Q: The target is the chemotaxis phosphatase CheX-like domain-containing protein from Desulfobacter, possibly just one domain of it. Its sequence: MKKVLMTAITNSISEVMETMFFMPVETGPETILNESGIDLNTALACRLNFTGDICGNIDLISPAPLVAELASNFLGESKDELTWEKRFGTLSEMLNMVSGNALKNVKCTLPFKIGIPGMITGTDLDGCATCTLVETMDSKMAILLSTSMSQ

The starting minibinder, 93 residues long: SARMIRRQLKILKKAVNALREALKDGKPTPKERKVLKKRLKQLRKNLKKLRKKVGEEEEGDDESLTEEEKEEVIKAIDMVNGAIDRIAEIAGL

Structure prediction before any mutation:
Amino acid sequence: MKKVLMTAITNSISEVMETMFFMPVETGPETILNESGIDLNTALACRLNFTGDICGNIDLISPAPLVAELASNFLGESKDELTWEKRFGTLSEMLNMVSGNALKNVKCTLPFKIGIPGMITGTDLDGCATCTLVETMDSKMAILLSTSMSQ
Amino acid sequence: SARMIRRQLKILKKAVNALREALKDGKPTPKERKVLKKRLKQLRKNLKKLRKKVGEEEEGDDESLTEEEKEEVIKAIDMVNGAIDRIAEIAGL
């Protein structure tokens, strides 16, 4: 189940980045978050909780400059026009789209329910956890899937 | 890199083509026109950003655009902007 879910998430982020953010990406190998090359002290991170046959969180971790680029593309605004609310709102909306698109494609008995994405910080992240890299032209972000079994 | 610039151009061209296909069956409603206007603005801005990236691309390795390739990509960007202009005209924008 977790492997199927991670595949759906990686396919979803490629599709969302391309269609909604006009940014080509390549999903990279799995790595340890601390070894990803992403500076967790300065990155922006967002977490979405989901429930269903399997429960868990999807985390999206991105360098702040990449979030600004994504927000510029998504909103059709220059980086100078971006407020903090627009930047984080973009990261949150991306995670919402990625999660919703991914989970609709996963076979399940109990339908998935997704929560509202929320901001998290480096203290909420397990630097030893495995993540999947999502590489752009000149940057990268990470996706982390945490799971537990539904009772 | 030249590969990623070409991929982004292809993505933007595909998005513009999808809008053209959506309009072939009839004129948009006023509500649809408002959404379309925002979408076209988004696409123009992304093409402008891509054009700037092409101009800032340094030659020197296999991953960079040659001057001829830069001209090719810029011409293609201008053609996609022309397609956006035609879509806007058809939609009454």
């Amino acid at each position: 189940m977790k492997k199927v879910l991670m595949t759906a998430i990686t396919n979803s982020i490629s599709e969302v980045m391309e269609t909604m953010f006009f940014m080509p990406v390549e999903t990279g190998p799995e790595t340890i978050l601390n070894e990803s090359g992403i500076d967790l002290n300065t990155a922006l991170a967002c977490r979405l909780n989901f429930t269903g046959d399997i429960c868990g969180n999807i985390d999206l971790i991105s360098p702040a400059p990449l979030v600004a680029e994504l927000a510029s593309n998504f909103l059709g605004e220059s980086k100078d026009e971006l407020t903090w609310e627009k930047r984080f709102g973009t990261l949150s909306e991306m995670l919402n789209m990625v999660s919703g698109n991914a989970l609709k494609n996963v076979k399940c008995t109990l339908p998935f329910k997704i929560g509202i994405p929320g901001m998290i910080t480096g203290t909420d992240l397990d630097g030893c956890a495995t993540c999947t890299l999502v590489e752009t032209m000149d940057s990268k972000m990470a996706i982390l899937l945490s799971t537990s079994m539904s009772q | 890199s030249a590969r990623m610039i070409r991929r982004q151009l292809k993505i933007l061209k595909k998005a513009v083509n999808a809008l053209r296909e959506a309009l072939k069956d009839g004129k948009p409603t006023p509500k649809e026109r408002k959404v379309l206007k925002k979408r076209l603005k988004q696409l123009r801005k992304n093409l402008k950003k891509l054009r700037k990236k092409v101009g800032e691309e340094e030659e020197g390795d296999d991953e960079s655009l040659t001057e001829e390739e830069k001209e090719e990509v810029i011409k293609a960007i201008d053609m996609v902007n022309g397609a956006i202009d035609r879509i806007a005209e058809i939609a009454g924008l």

Where do they meet?

A: The binder's first two helices lie against the target's Glu18 to Glu26, Glu69 to Ser78 and Glu135 to Asp138. This site combines nonpolar side chains, including Phe22, Pro24 and Met137, with acidic ones. All structures and binding effects here are predicted; none are measured. Mutations are in the binder, and each mutant is compared with the template, the best design so far.

Q: What is the impact of Gln8Ile+Gly92Glu on binding strength?

A: Predicted strength increases, making this the template. In helix 1, Ile8 gives up glutamine's hydrogen bond to the target's Phe22 backbone but stays against Pro24, whose ring may suit a nonpolar neighbor. Loop position 92 makes no lasting contact either way. Elsewhere, binder Lys45 gains a hydrogen bond to target Ser78. Neither mutation can be credited alone.

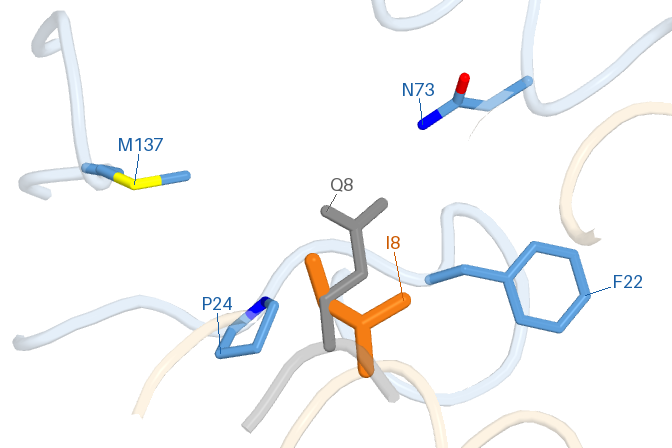
Gln8Ile near target Phe22 and Pro24, with the old side chain gray, the new one orange and target residues blue. The close-ups each come from a single predicted structure, whose polar contacts are dashed; some don't hold up in repeat predictions, and the text doesn't count them.

Q: What does Ala15Leu+Gln42Glu do to binding?

A: It greatly impairs predicted binding, leaving no reliable pose. Ala15 only grazes target Phe22, while Gln42, in helix 2, hydrogen-bonds to the target's Met20 and Phe74 backbones. Glutamate lacks glutamine's hydrogen-bond donor, and leucine adds bulk; either could be responsible.

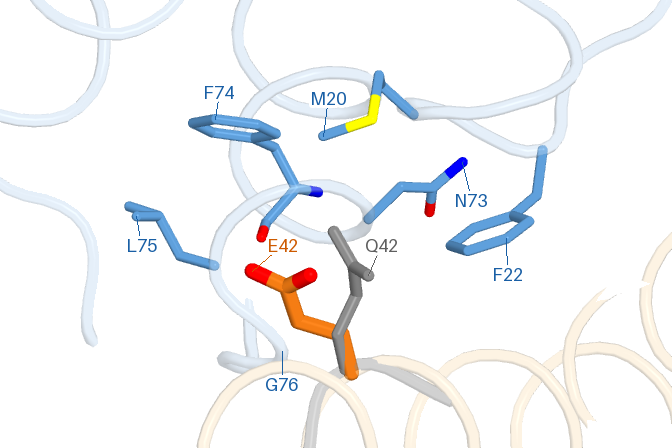
Gln42Glu laid onto the template's pose, near target Met20, Phe22 and Phe74.

Q: Does binding get better or worse with Leu43Ile?

A: Worse, most likely. Both side chains touch target Phe22 from helix 2, but binder Lys45 loses its bond to Ser78. Isoleucine branches closer to the backbone, which might shift the helix.

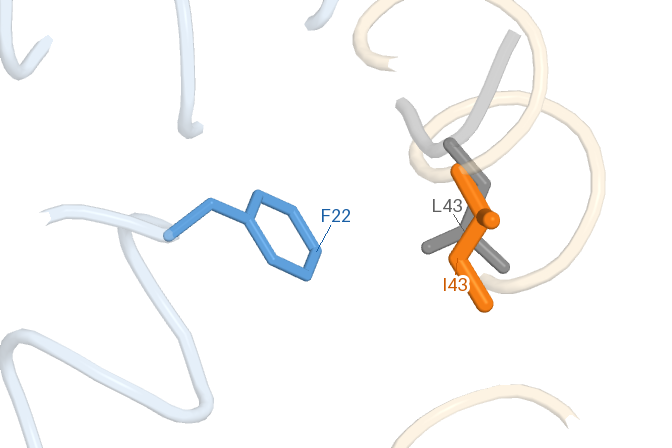
Leu43Ile beside target Phe22.

Q: How does Arg7Asn+Leu43Met affect binding strength?

A: Computed strength drops sharply, and the binder's placement becomes uncertain. Arg7, in helix 1, forms salt bridges with target Glu18 and Glu26, which short, neutral asparagine cannot replace. Met43 may also contribute by changing the fit against Phe22.

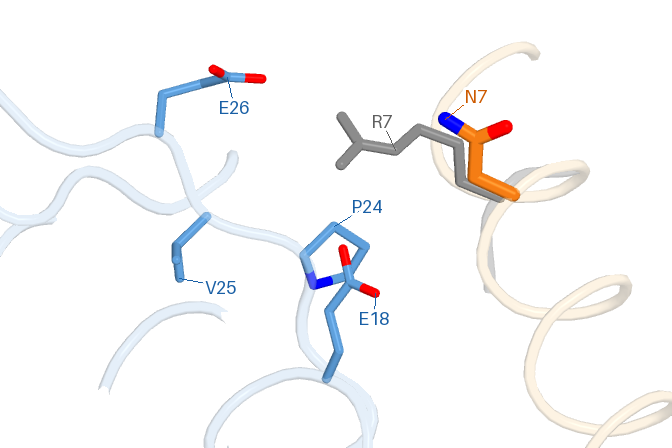
Arg7Asn laid onto the template's pose, near target Glu18 and Glu26.

Q: What does Arg7Lys+Asn46Leu do?

A: It severely impairs modelled binding, with no dependable pose. Lysine keeps Arg7's charge, but leucine cannot reproduce the hydrogen bond from Asn46, in helix 2, to the target's Asn73 backbone. This pair cannot separate the two effects.

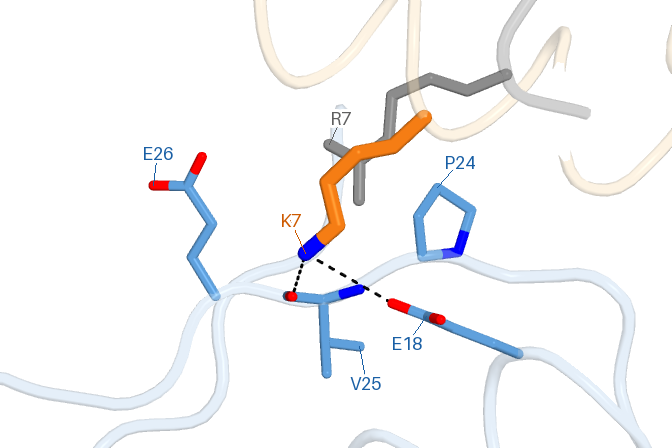
Arg7Lys near target Glu18, Pro24 and Glu26.

Q: Is binding better or worse with Arg7Glu+Gln42Ile?

A: Much worse, most likely; no convincing complex emerges. Glu7 would put negative charge beside the target's Glu18 and Glu26, and Ile42 cannot make glutamine's hydrogen bonds. Either could explain the loss.

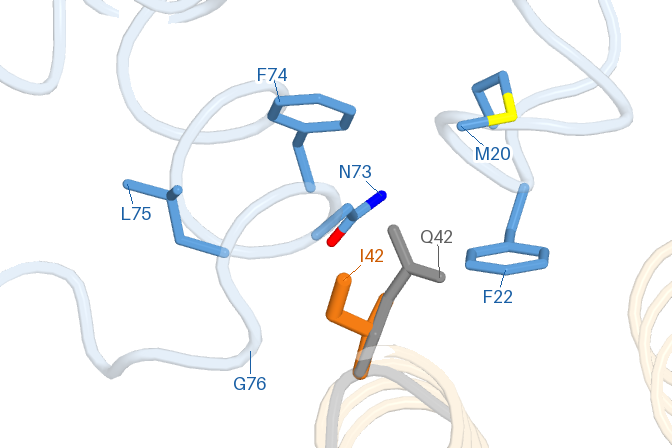
Gln42Ile laid onto the template's pose, near target Met20, Phe22 and Phe74.

Q: What is the impact of Gln42His+Lys49Glu?

A: Predicted strength falls steeply, and the pose is unresolved. Lys49, in helix 2, pairs with target Glu69 and hydrogen-bonds to Ser72 and Asn73. Reversing its charge could repel Glu69, while histidine's ring may miss Gln42's backbone partners.

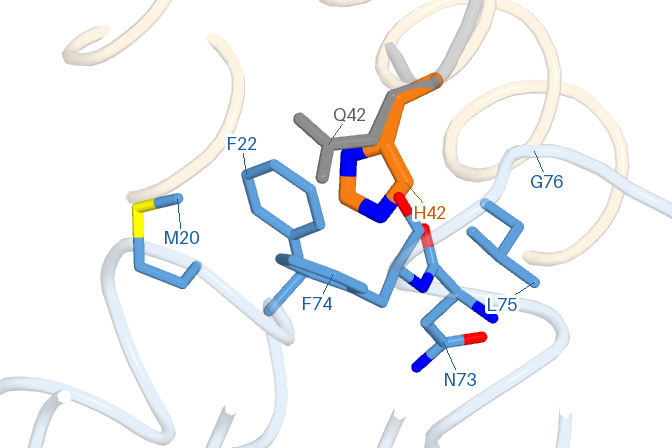
Gln42His laid onto the template's pose, near target Met20, Phe22 and Phe74.

Q: What does Gln42Arg do to binding?

A: It greatly impairs predicted binding, and this change alone leaves no trustworthy pose. Gln42 nestles against target Phe22 and Phe74 while bonding to backbone. Since mutants carrying glutamate, isoleucine or histidine here also fare badly, the spot probably needs glutamine's particular size and amide group.

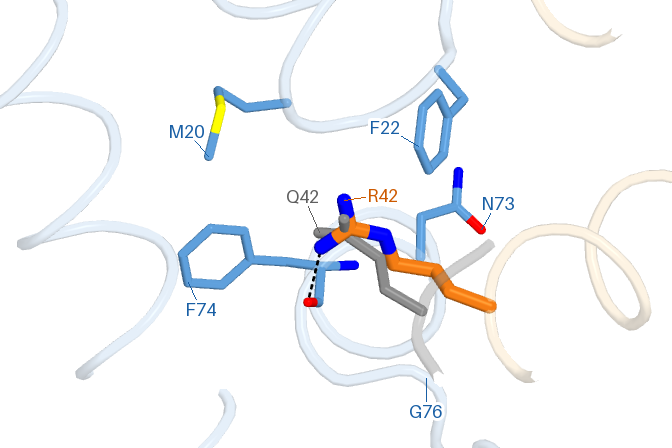
Gln42Arg near target Met20, Phe22 and Phe74.

Q: Better or worse with Leu12Met+Lys45Arg?

A: Most likely neither, so the template stays. Met12 touches target Phe22 as leucine does. Arg45 still lies along the target's Gly76 and Glu77, touching Ser78 without lysine's hydrogen bond. Binder Arg39 and Lys53 lose contact with Phe22 and Met137, respectively. The conservative swaps seem tolerated together.

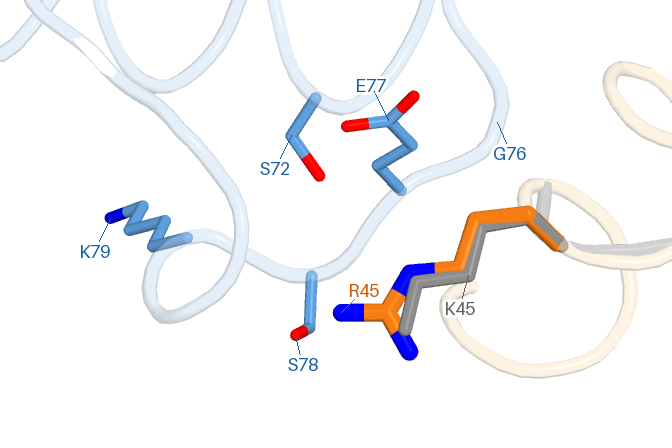
Lys45Arg beside target Gly76, Glu77 and Ser78.

Q: How does Lys53Leu affect binding strength?

A: Expected strength decreases sharply, with no settled pose. In the template, Lys53 rests against target Met137 from helix 2. Leucine might seem suited to methionine, so that contact does not explain the result.

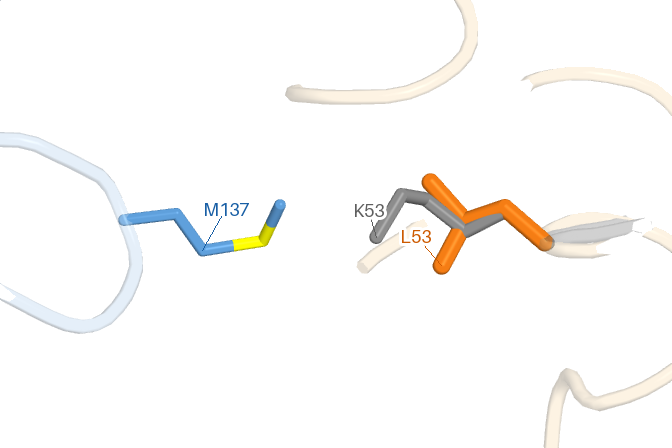
Lys53Leu laid onto the template's pose, beside target Met137.

Q: And what does Lys53Trp do?

A: It severely impairs predicted binding, again without a reliable pose. Both replacements remove a positive charge, and in the starting design Lys53 pairs with target Glu69. Attraction to this acidic surface may matter more than nonpolar contact with Met137.

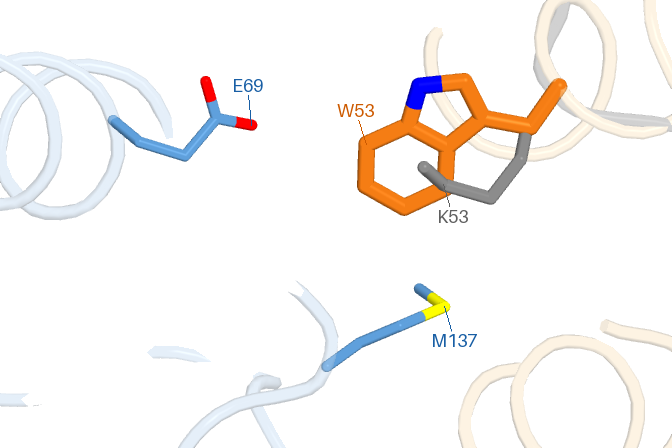
Lys53Trp laid onto the template's pose, near target Glu69 and Met137.

Q: With Asn46Leu alone, does binding get worse or better?

A: Much worse, most likely, with the binder's position left uncertain. Asn46 touches target Phe22 and Asn73, and similarly sized leucine probably falls short because it cannot bond to the Asn73 backbone. This mutation could account for the earlier Arg7Lys+Asn46Leu result, leaving lysine's effect unknown.

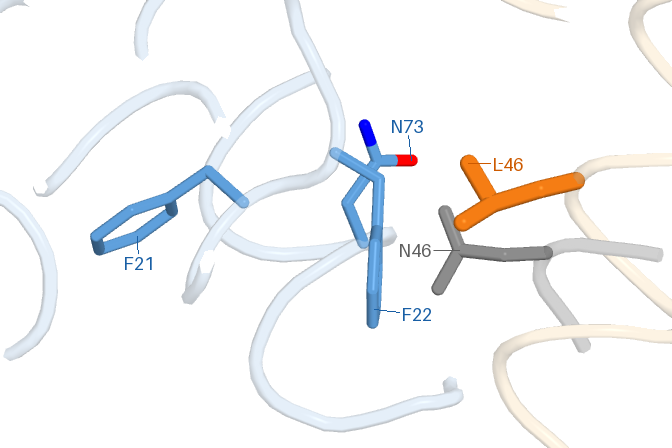
Asn46Leu near target Phe21, Phe22 and Asn73.

Q: What is the impact of Lys41Ile?

A: Predicted strength decreases. Lys41, in helix 2, forms a salt bridge with target Glu77, whereas isoleucine finds no lasting partner. The bond from binder Lys45 to Ser78 also disappears, suggesting that the charge pair helps hold this target loop.

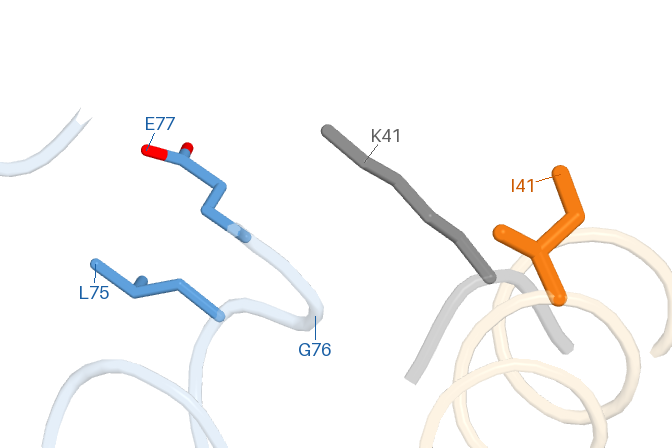
Lys41Ile near target Gly76 and Glu77.

Q: What does Arg7Gln do?

A: It impairs modelled binding. Glutamine keeps the contact with target Pro24 but loses the salt bridges to Glu18 and Glu26, and binder Lys45 again loses its Ser78 bond. Positive charge probably helps here, consistent with the mutants carrying Asn7 or Glu7.

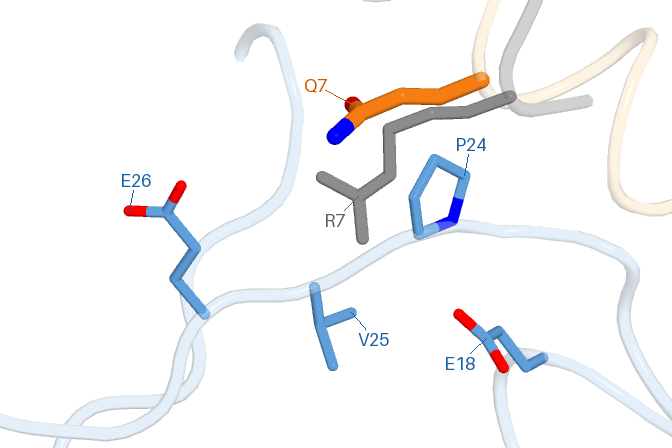
Arg7Gln near target Glu18, Pro24 and Glu26.

Q: Better or worse with Leu12Gly+Arg39Pro?

A: Much worse, most likely, and no credible pose remains. Leu12 and Arg39 both touch target Phe22, and Arg39 hydrogen-bonds to the Thr19 backbone. Glycine and proline would strip away these interactions, and both tend to destabilize helices. Their separate effects are unknown.

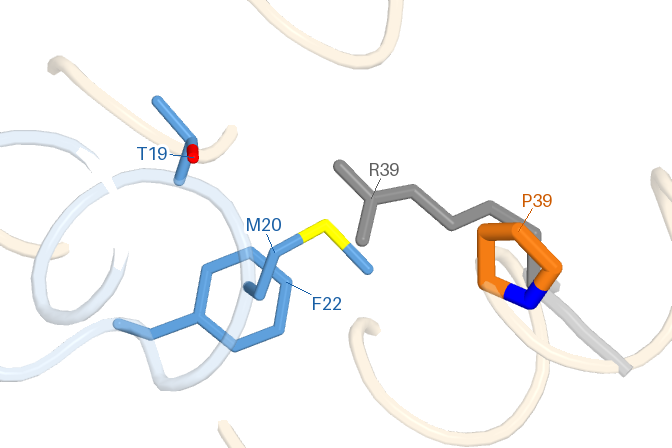
Arg39Pro laid onto the template's pose, near target Thr19 and Phe22.

Q: How does Met4Trp affect binding strength?

A: Predicted strength increases greatly, and this becomes the template. Met4, early in helix 1, touches target Pro24 and Met137. Tryptophan keeps both and reaches Val25, Glu26 and Thr136, so its broad ring probably fills the space better. Binder Ile5 now touches Met137, and Arg7 bonds to the Val25 backbone. The gain comes despite Arg7 losing its Glu18 salt bridge and Gln42 its Met20 bond.

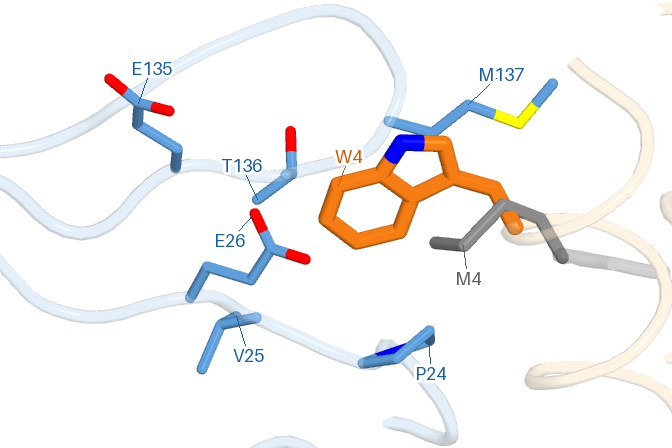
Met4Trp among target Pro24, Val25, Glu26, Thr136 and Met137.

Q: Which design is best overall?

A: Met4Trp+Gln8Ile+Gly92Glu, predicted to bind far better than the start, with a confidently modelled interface. Its sequence: SARWIRRILKILKKAVNALREALKDGKPTPKERKVLKKRLKQLRKNLKKLRKKVGEEEEGDDESLTEEEKEEVIKAIDMVNGAIDRIAEIAEL

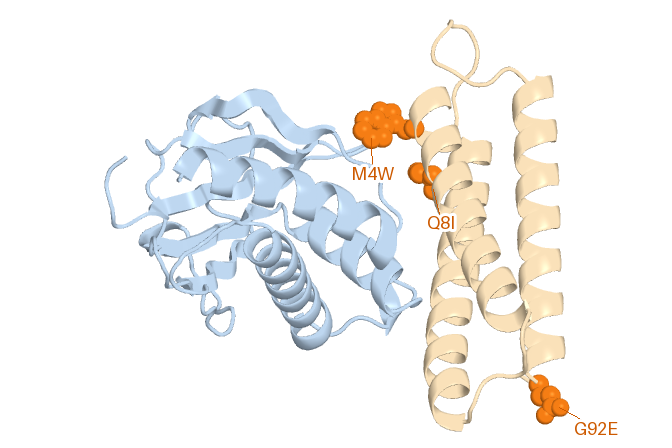
The whole final complex, with the target pale blue, the binder pale orange and side chains that differ from the start as orange spheres.

Q: What does this target want from a binder?

A: The predictions favor a large aromatic at binder position 4, between target Pro24 and Met137, and nonpolar side chains around Phe22 and Pro24, as at positions 8, 11, 12 and 43. Leucine does better than isoleucine at 43.

They also favor the amides of Gln42 and Asn46, which bond to the target's Phe74 and Asn73 backbones. Positive side chains face its acids: Arg7 with Glu26, Lys41 with Glu77, Lys53 with Asp138 in the final design, and Lys49 with Glu69, though Lys49 is never varied alone.

Avoid replacing those amides, removing or reversing those charges and, more tentatively, putting glycine or proline in the contacting helices. Even beside a nonpolar target residue, a more hydrophobic side chain can lower predicted binding when it displaces a charge or hydrogen bond.